Nanobody mutants against a Zoogloea DUF1249 protein

The target is a DUF1249 domain-containing protein from Zoogloea: MKPGEKVLSLEANQAWAKRIYKKLLVVVPDLWEISEYGKSRVEGYGDLNLGVLVVAEGYRRIALSHYWKHDSGDMIPDPDMEIGVYREWEMAEALTYQDMYQYNDVYSGPDGQADRRYYLHCNAFLEKWLEALAEQGHLLRKEK

The starting nanobody, numbered sequentially like the target, is: EVQLVESGGGLVQAGGSLRLSCVASGISLSSIHKAWYRQPPGNERDWVATISILGIMYADSVKGRFTVSRDNAKNTLYLQMNSLEPEDTATYYCWDMRHGIWGQGTLVTVSS

Co-folded model of the target and the binder:
Amino acid sequence: MKPGEKVLSLEANQAWAKRIYKKLLVVVPDLWEISEYGKSRVEGYGDLNLGVLVVAEGYRRIALSHYWKHDSGDMIPDPDMEIGVYREWEMAEALTYQDMYQYNDVYSGPDGQADRRYYLHCNAFLEKWLEALAEQGHLLRKEK
Amino acid sequence: EVQLVESGGGLVQAGGSLRLSCVASGISLSSIHKAWYRQPPGNERDWVATISILGIMYADSVKGRFTVSRDNAKNTLYLQMNSLEPEDTATYYCWDMRHGIWGQGTLVTVSS
Repeated sequence: MKPGEKVLSLEANQAWAKRIYKKLLVVVPDLWEISEYGKSRVEGYGDLNLGVLVVAEGYRRIALSHYWKHDSGDMIPDPDMEIGVYREWEMAEALTYQDMYQYNDVYSGPDGQADRRYYLHCNAFLEKWLEALAEQGHLLRKEK
Repeated sequence: EVQLVESGGGLVQAGGSLRLSCVASGISLSSIHKAWYRQPPGNERDWVATISILGIMYADSVKGRFTVSRDNAKNTLYLQMNSLEPEDTATYYCWDMRHGIWGQGTLVTVSS
């Protein structure tokens, strides 16, 4: 009798994902209408890129990122995060984190379960990052 | 190679029940991000249900009638469909949301 370990209680996971979703919509109010890509530029801060990676009814997988160009010509993430977004639940969750030094896949645990440390760190970072992006004035709307 | 294969579709009378199966190879279905979608004849693919670390959620049209479950030992995801209605007629697809992989689909026809 060894049930699969959840990272947090179901209710705590859901509450956290709802907070992240609300903060995501502050930065990306047109999340469900943007078809491919968006960019937000705010003077004094790095450009924010949005990529829409997967689309299905009621679900999107998106990427939010800052990139800079290394002298070699390579584009370097700082960071690039993939996010799963659920329309009917009004929830969002971190899936991956990438920068120059590391790549963390939240669901890289045994049998594709959540890695506890990555789940906690990536969702915490995402929540704080969204707060910062909003405070900086980043805004991604559907382009005409 | 990663594959998902649905089975269990068929012809059933309204009010009947059917259980669909989705068997995975090349990946574990114990990972949490799975969904069922369906495509009614001549229409787009509609969301039916999702299972994730955030819980199990159902489309309003199937709530209370359909149940998602899985058997990790058999690497199989299930959709139990009860109180079937003609409007449930569709090809049903299993989707691995994490890897972006769809199954081939299994046809369910509900006759009155």

All structures and binding outcomes here are computed, not measured.

In the starting binder, the first parent, CDR1 Ser30 hydrogen-bonds to the backbone of target Asp111, and CDR2 Gly55 grazes target Leu10 and Trp89. Is it true that S30P+G55L binds about as well? No, it is predicted to bind far worse, with no reliable pose. Proline may constrain CDR1, or leucine may not fit where glycine does.

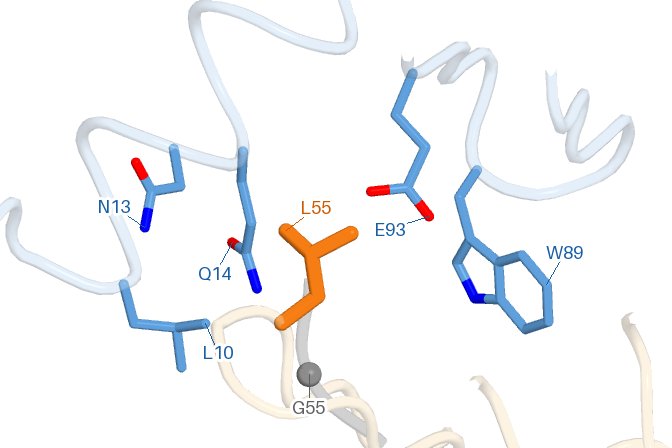
G55L near target Leu10 and Trp89, with the old side chain gray, the new one orange and target residues blue. Here and below, any dashes link polar atoms that lie close in one sampled model; the text counts only contacts that most of the models share.

CDR2 Ile53 rests against target Tyr119. Does I53N enhance affinity? Yes, in the prediction, and it becomes the parent. Asn53 lies against target Tyr107 instead, binder Leu54 gains target Glu93, and binder Ser28 leaves target Asp111. The polar amide may let the loop settle differently.

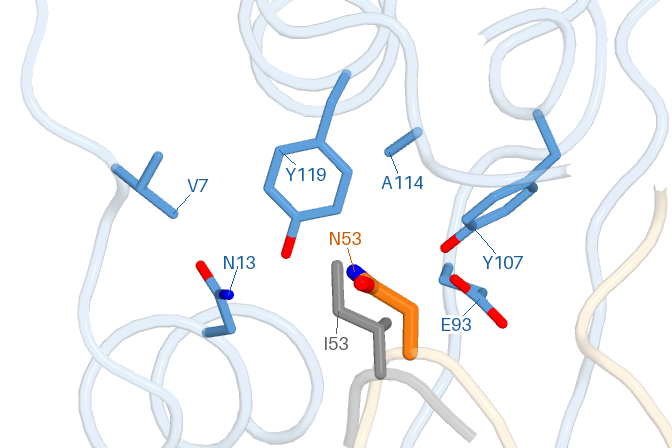
I53N near target Tyr107 and Tyr119.

Binder Ser30 now shares a backbone hydrogen bond with target Gly112, while CDR2 Met57 contacts target Tyr86 and Trp89. Is S30G+M57F weaker or stronger than the parent? Weaker, as modelled. Gly30 only brushes target Asp111, and Phe57 keeps Trp89 but loses Tyr86. Binder Thr50 gains Trp89 as binder Trp47 loses target Glu88. A looser CDR1 or a less adaptable side chain at 57 could be responsible.

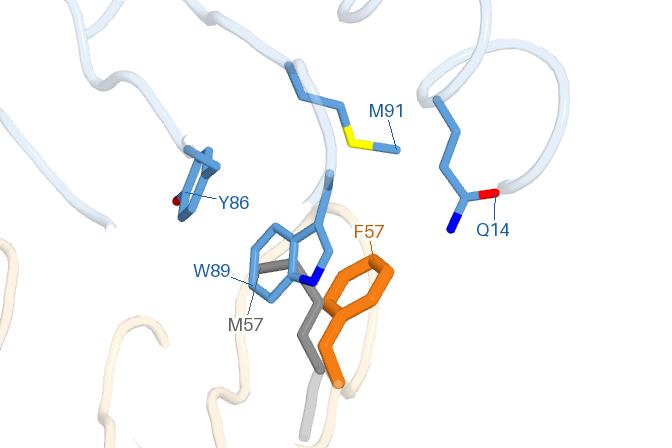
M57F near target Tyr86 and Trp89.

In CDR2, Ser52 skims target Tyr86 and Asn53 meets target Tyr107. How would binding shift with S52R+N53G? It is predicted to weaken sharply, leaving no dependable pose. Arginine may crowd the site, and glycine removes the side chain facing Tyr107.

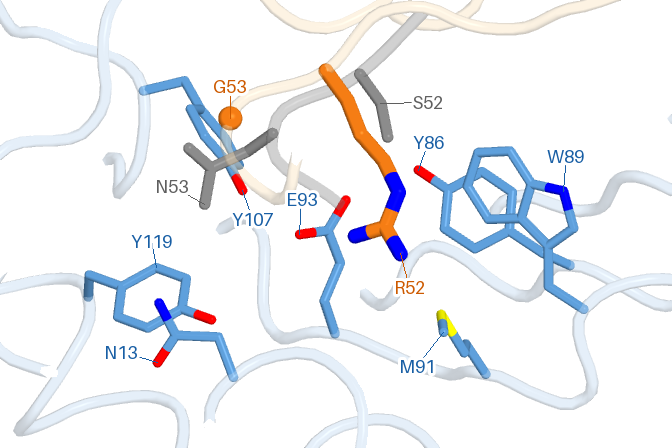
S52R+N53G near target Tyr86, Trp89 and Tyr107.

CDR1 His33 hydrogen-bonds to target Glu93 and, like binder Asn53, touches target Tyr107. Is it true that H33G+N53I binds about as well as the parent? No, predicted binding is worse. Gly33 makes no lasting contact and binder Leu54 loses Glu93, although Ile53 reaches target Glu5, Lys6, Tyr107 and Tyr119, and binder Arg98 gains Tyr107. The added packing may not repay the lost histidine.

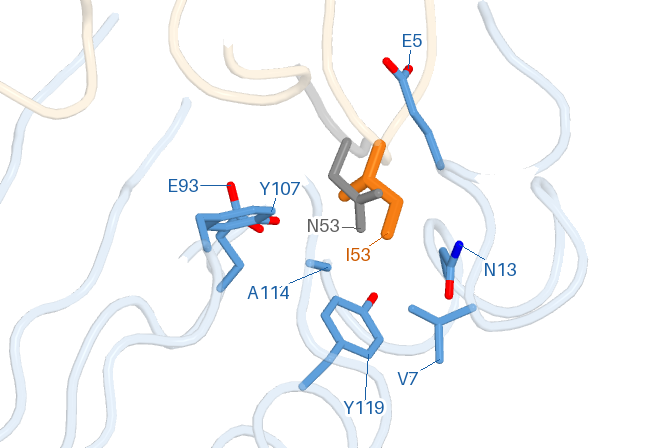
N53I near target Glu5, Tyr107 and Tyr119.

Binder Gly55 grazes target Leu10, and CDR3 Met97 leans on target Tyr59. Does G55M+M97V enhance affinity? No, predicted affinity falls steeply, and no convincing pose emerges. Position 55 may need glycine's small size or backbone freedom, though the shorter valine could also matter.

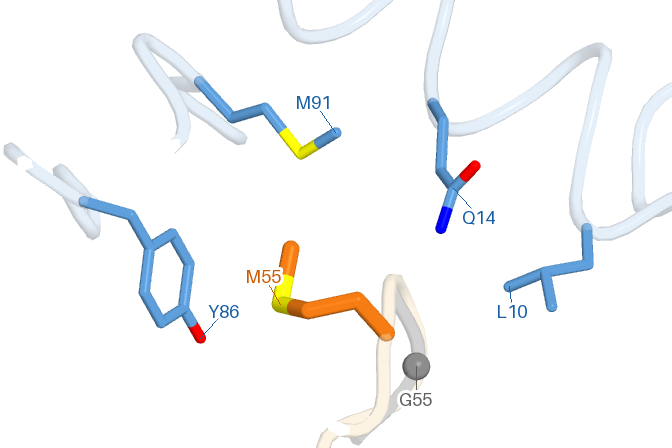
G55M near target Leu10 and Gln14.

CDR2 Leu54 nestles among target Asn13, Ala17, Tyr86, Met91 and Glu93, and its backbone hydrogen-bonds to target Gln14. Is L54I weaker or stronger? Much weaker, by prediction. Ile54 keeps Gln14, Tyr86 and Met91 and adds target Trp89, but loses Asn13, Ala17 and Glu93. Binder Tyr37 also stops packing against target Glu57. Isoleucine is the same size but branches nearer the backbone, so the pocket probably selects for shape.

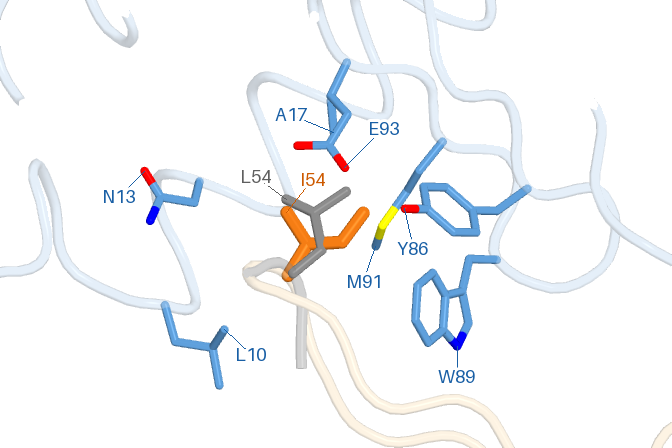
L54I near target Asn13, Ala17, Tyr86 and Met91.

Binder Ser30 has its backbone hydrogen bond to target Gly112. How would binding shift with S30T? It would probably stay about the same. Thr30 only brushes target Asp111 and Gly112, suggesting that the bond contributes little.

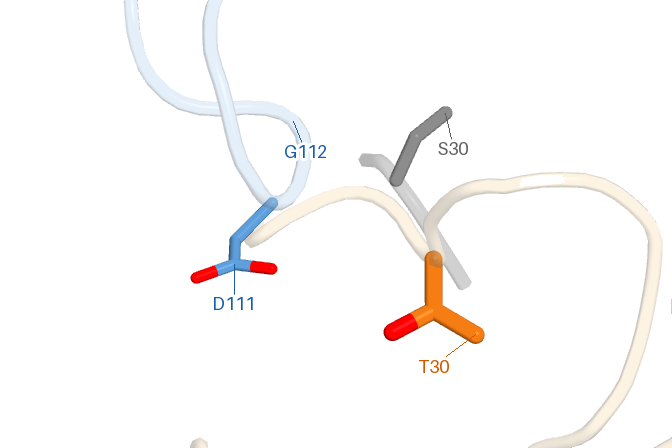
S30T near target Asp111 and Gly112.

CDR1 Ile32 lightly touches target Asp111, Gly112 and Gln113, while CDR3 Gly100 has no stable contact. Is it true that I32Y+G100N binds about as well as the parent? No, it is predicted to bind better, and becomes the new parent. Tyr32 lies against target Tyr107 and Gln113, and Asn100 reaches target Val54. Both add packing at underused positions, so either or both may explain the gain.

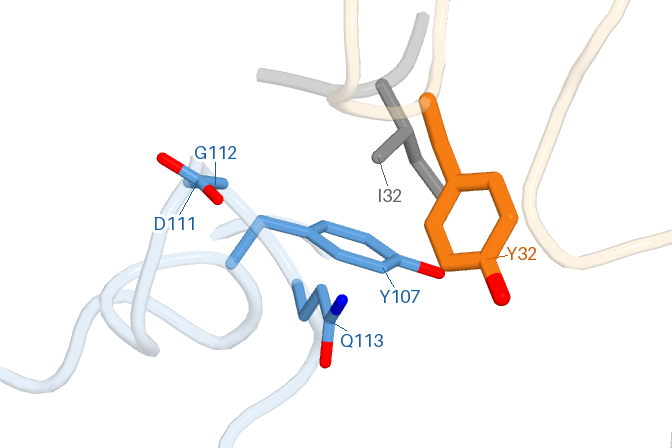
I32Y near target Tyr107 and Gln113.

In this parent, Ser30 skims target Asp111, and Gly55 skims target Leu10 and Gln14. Does S30D+G55R enhance affinity? No, computed affinity is greatly diminished, with no trustworthy pose. Aspartate could repel Asp111, and arginine again puts bulk at 55. Leucine, methionine and arginine there all accompany a lost pose, though each comes with a second change.

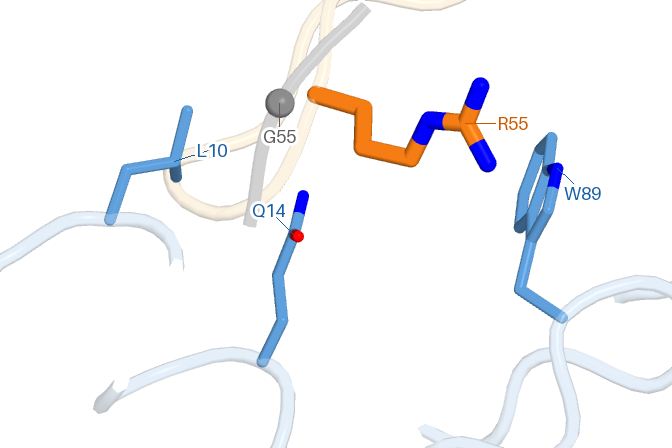
G55R near target Leu10, Gln14 and Trp89.

Binder Asn53 now both contacts and hydrogen-bonds to target Tyr107. Is N53I weaker or stronger? Neither, according to the prediction, so the parent keeps asparagine. Ile53 returns to target Tyr119. Asparagine's earlier advantage seems to depend on context, perhaps because binder Tyr32 now also covers Tyr107.

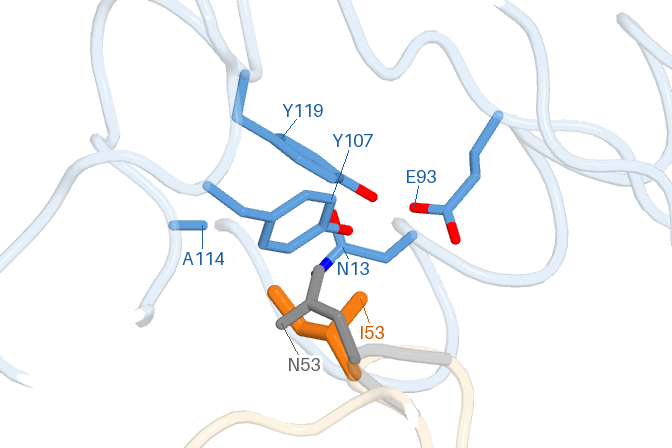
N53I near target Tyr107 and Tyr119.

Binder His33 engages target Glu93 and Tyr107, and binder Met57 spans target Tyr86 and Trp89. How would binding shift with H33F+M57K? It would likely weaken. Phe33 keeps Tyr107 but cannot hydrogen-bond to Glu93, and Lys57 keeps only Trp89. Binder Tyr32 loses Tyr107 while binder Arg98 gains it. Both weaker mutants at 33 lack the Glu93 bond, and both at 57 lack the Tyr86 contact, so either loss may count.

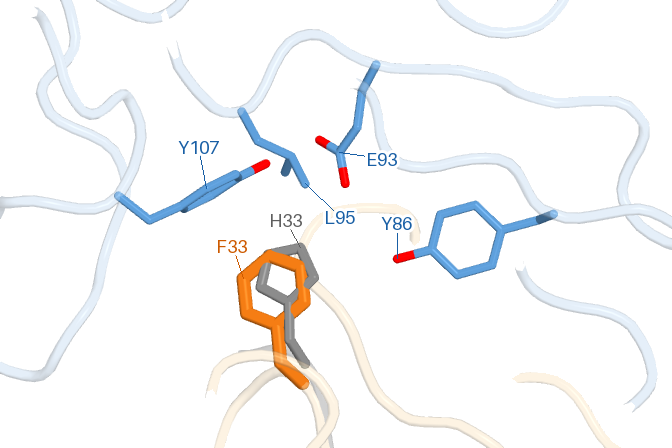
H33F near target Glu93 and Tyr107.

CDR1 Ser31 shares a backbone hydrogen bond with target Asp111 and touches target Gly112, while CDR2 Tyr58 has no lasting contact. Is it true that S31T+Y58T binds about as well as the parent? Yes, as predicted, and the parent stays. Neither threonine holds onto the target, and binder Tyr32 loses target Tyr107. The contacts do not explain why these losses cost so little.

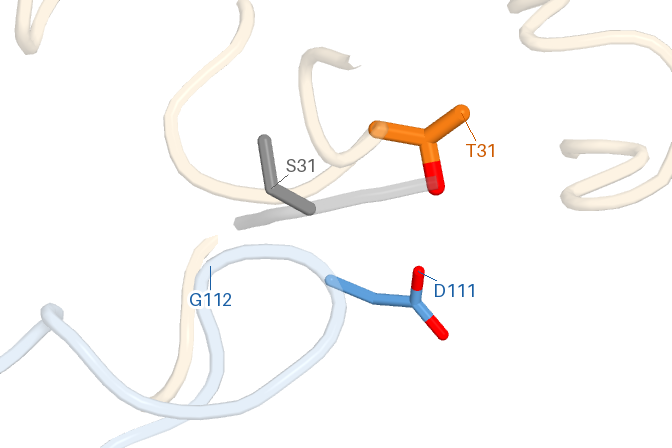
S31T near target Asp111 and Gly112.

In CDR3, Met97 rests on target Tyr59 and Asn100 on target Val54. Does M97Y+N100Y enhance affinity? No, modelled affinity drops sharply. Both tyrosines keep those partners, but target Glu57 loses its packing with binder Tyr37 and its hydrogen bond to the backbone of binder Trp47. The added bulk may push the framework away, an apparent cost even though a like-charge encounter between binder Asp46 and Glu57 also disappears.

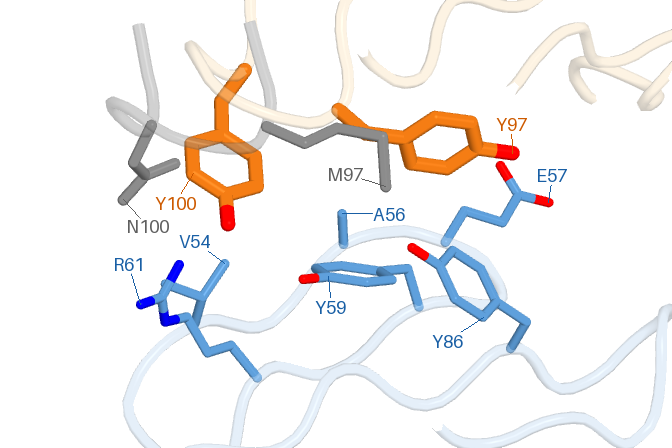
M97Y+N100Y near target Val54, Glu57 and Tyr59.

Binder Tyr32 lies against target Tyr107 and Gln113. Is Y32W weaker or stronger? Neither, in the model, so tyrosine stays. Trp32 keeps both partners, hydrogen-bonds to Gln113 and reaches target Gly4 and Lys6, while binder Trp102 gains target Ala56. The site seems to have room for a larger ring, but extra contacts bring no clear benefit.

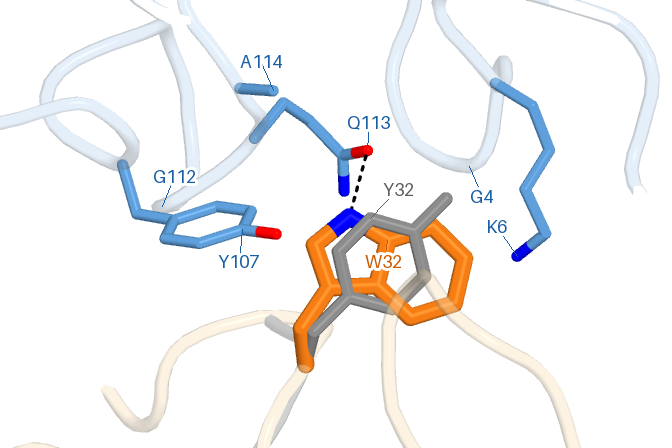
Y32W near target Gly4, Lys6, Tyr107 and Gln113.

The best design carries I32Y+I53N+G100N and is predicted to bind far better than the start, with a confidently modelled interface: EVQLVESGGGLVQAGGSLRLSCVASGISLSSYHKAWYRQPPGNERDWVATISNLGIMYADSVKGRFTVSRDNAKNTLYLQMNSLEPEDTATYYCWDMRHNIWGQGTLVTVSS

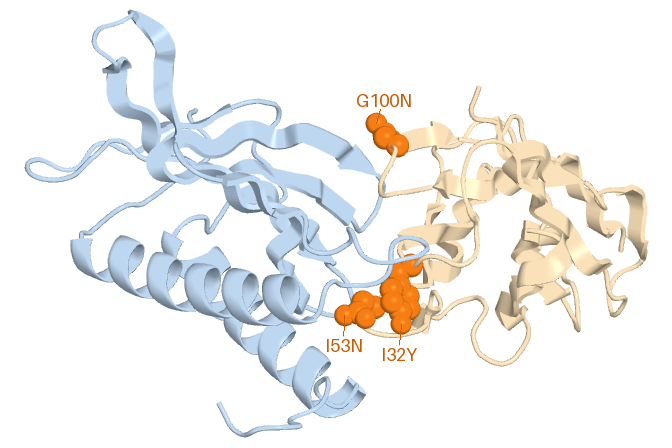
The final complex, with the target pale blue, the binder pale orange and side chains that differ from the start as orange spheres.

The predictions favor leucine at binder position 54, filling the pocket formed by target Asn13, Ala17, Tyr86, Met91 and Glu93. Even isoleucine is a poor substitute. Evidence from paired changes also favors glycine at 55, flexible methionine at 57 against target Tyr86 and Trp89, and histidine at 33, which can both hydrogen-bond to target Glu93 and pack against target Tyr107. Tyrosine or tryptophan suits 32. Asparagine suits 53, though isoleucine matches it in the final background, and serine or threonine serves at 30 and 31.

On the CDR3 side, the favored design has Met97 on target Tyr59 and Asn100 on target Val54. It also retains contacts never changed directly: binder Trp95 against target Val54, Ala56 and Tyr59, a salt bridge from binder Arg98 to target Asp105, and framework Tyr37 and Trp47 holding target Glu57. The predictions argue against large side chains at 55, arginine at 52 combined with glycine at 53, and tyrosines at both 97 and 100.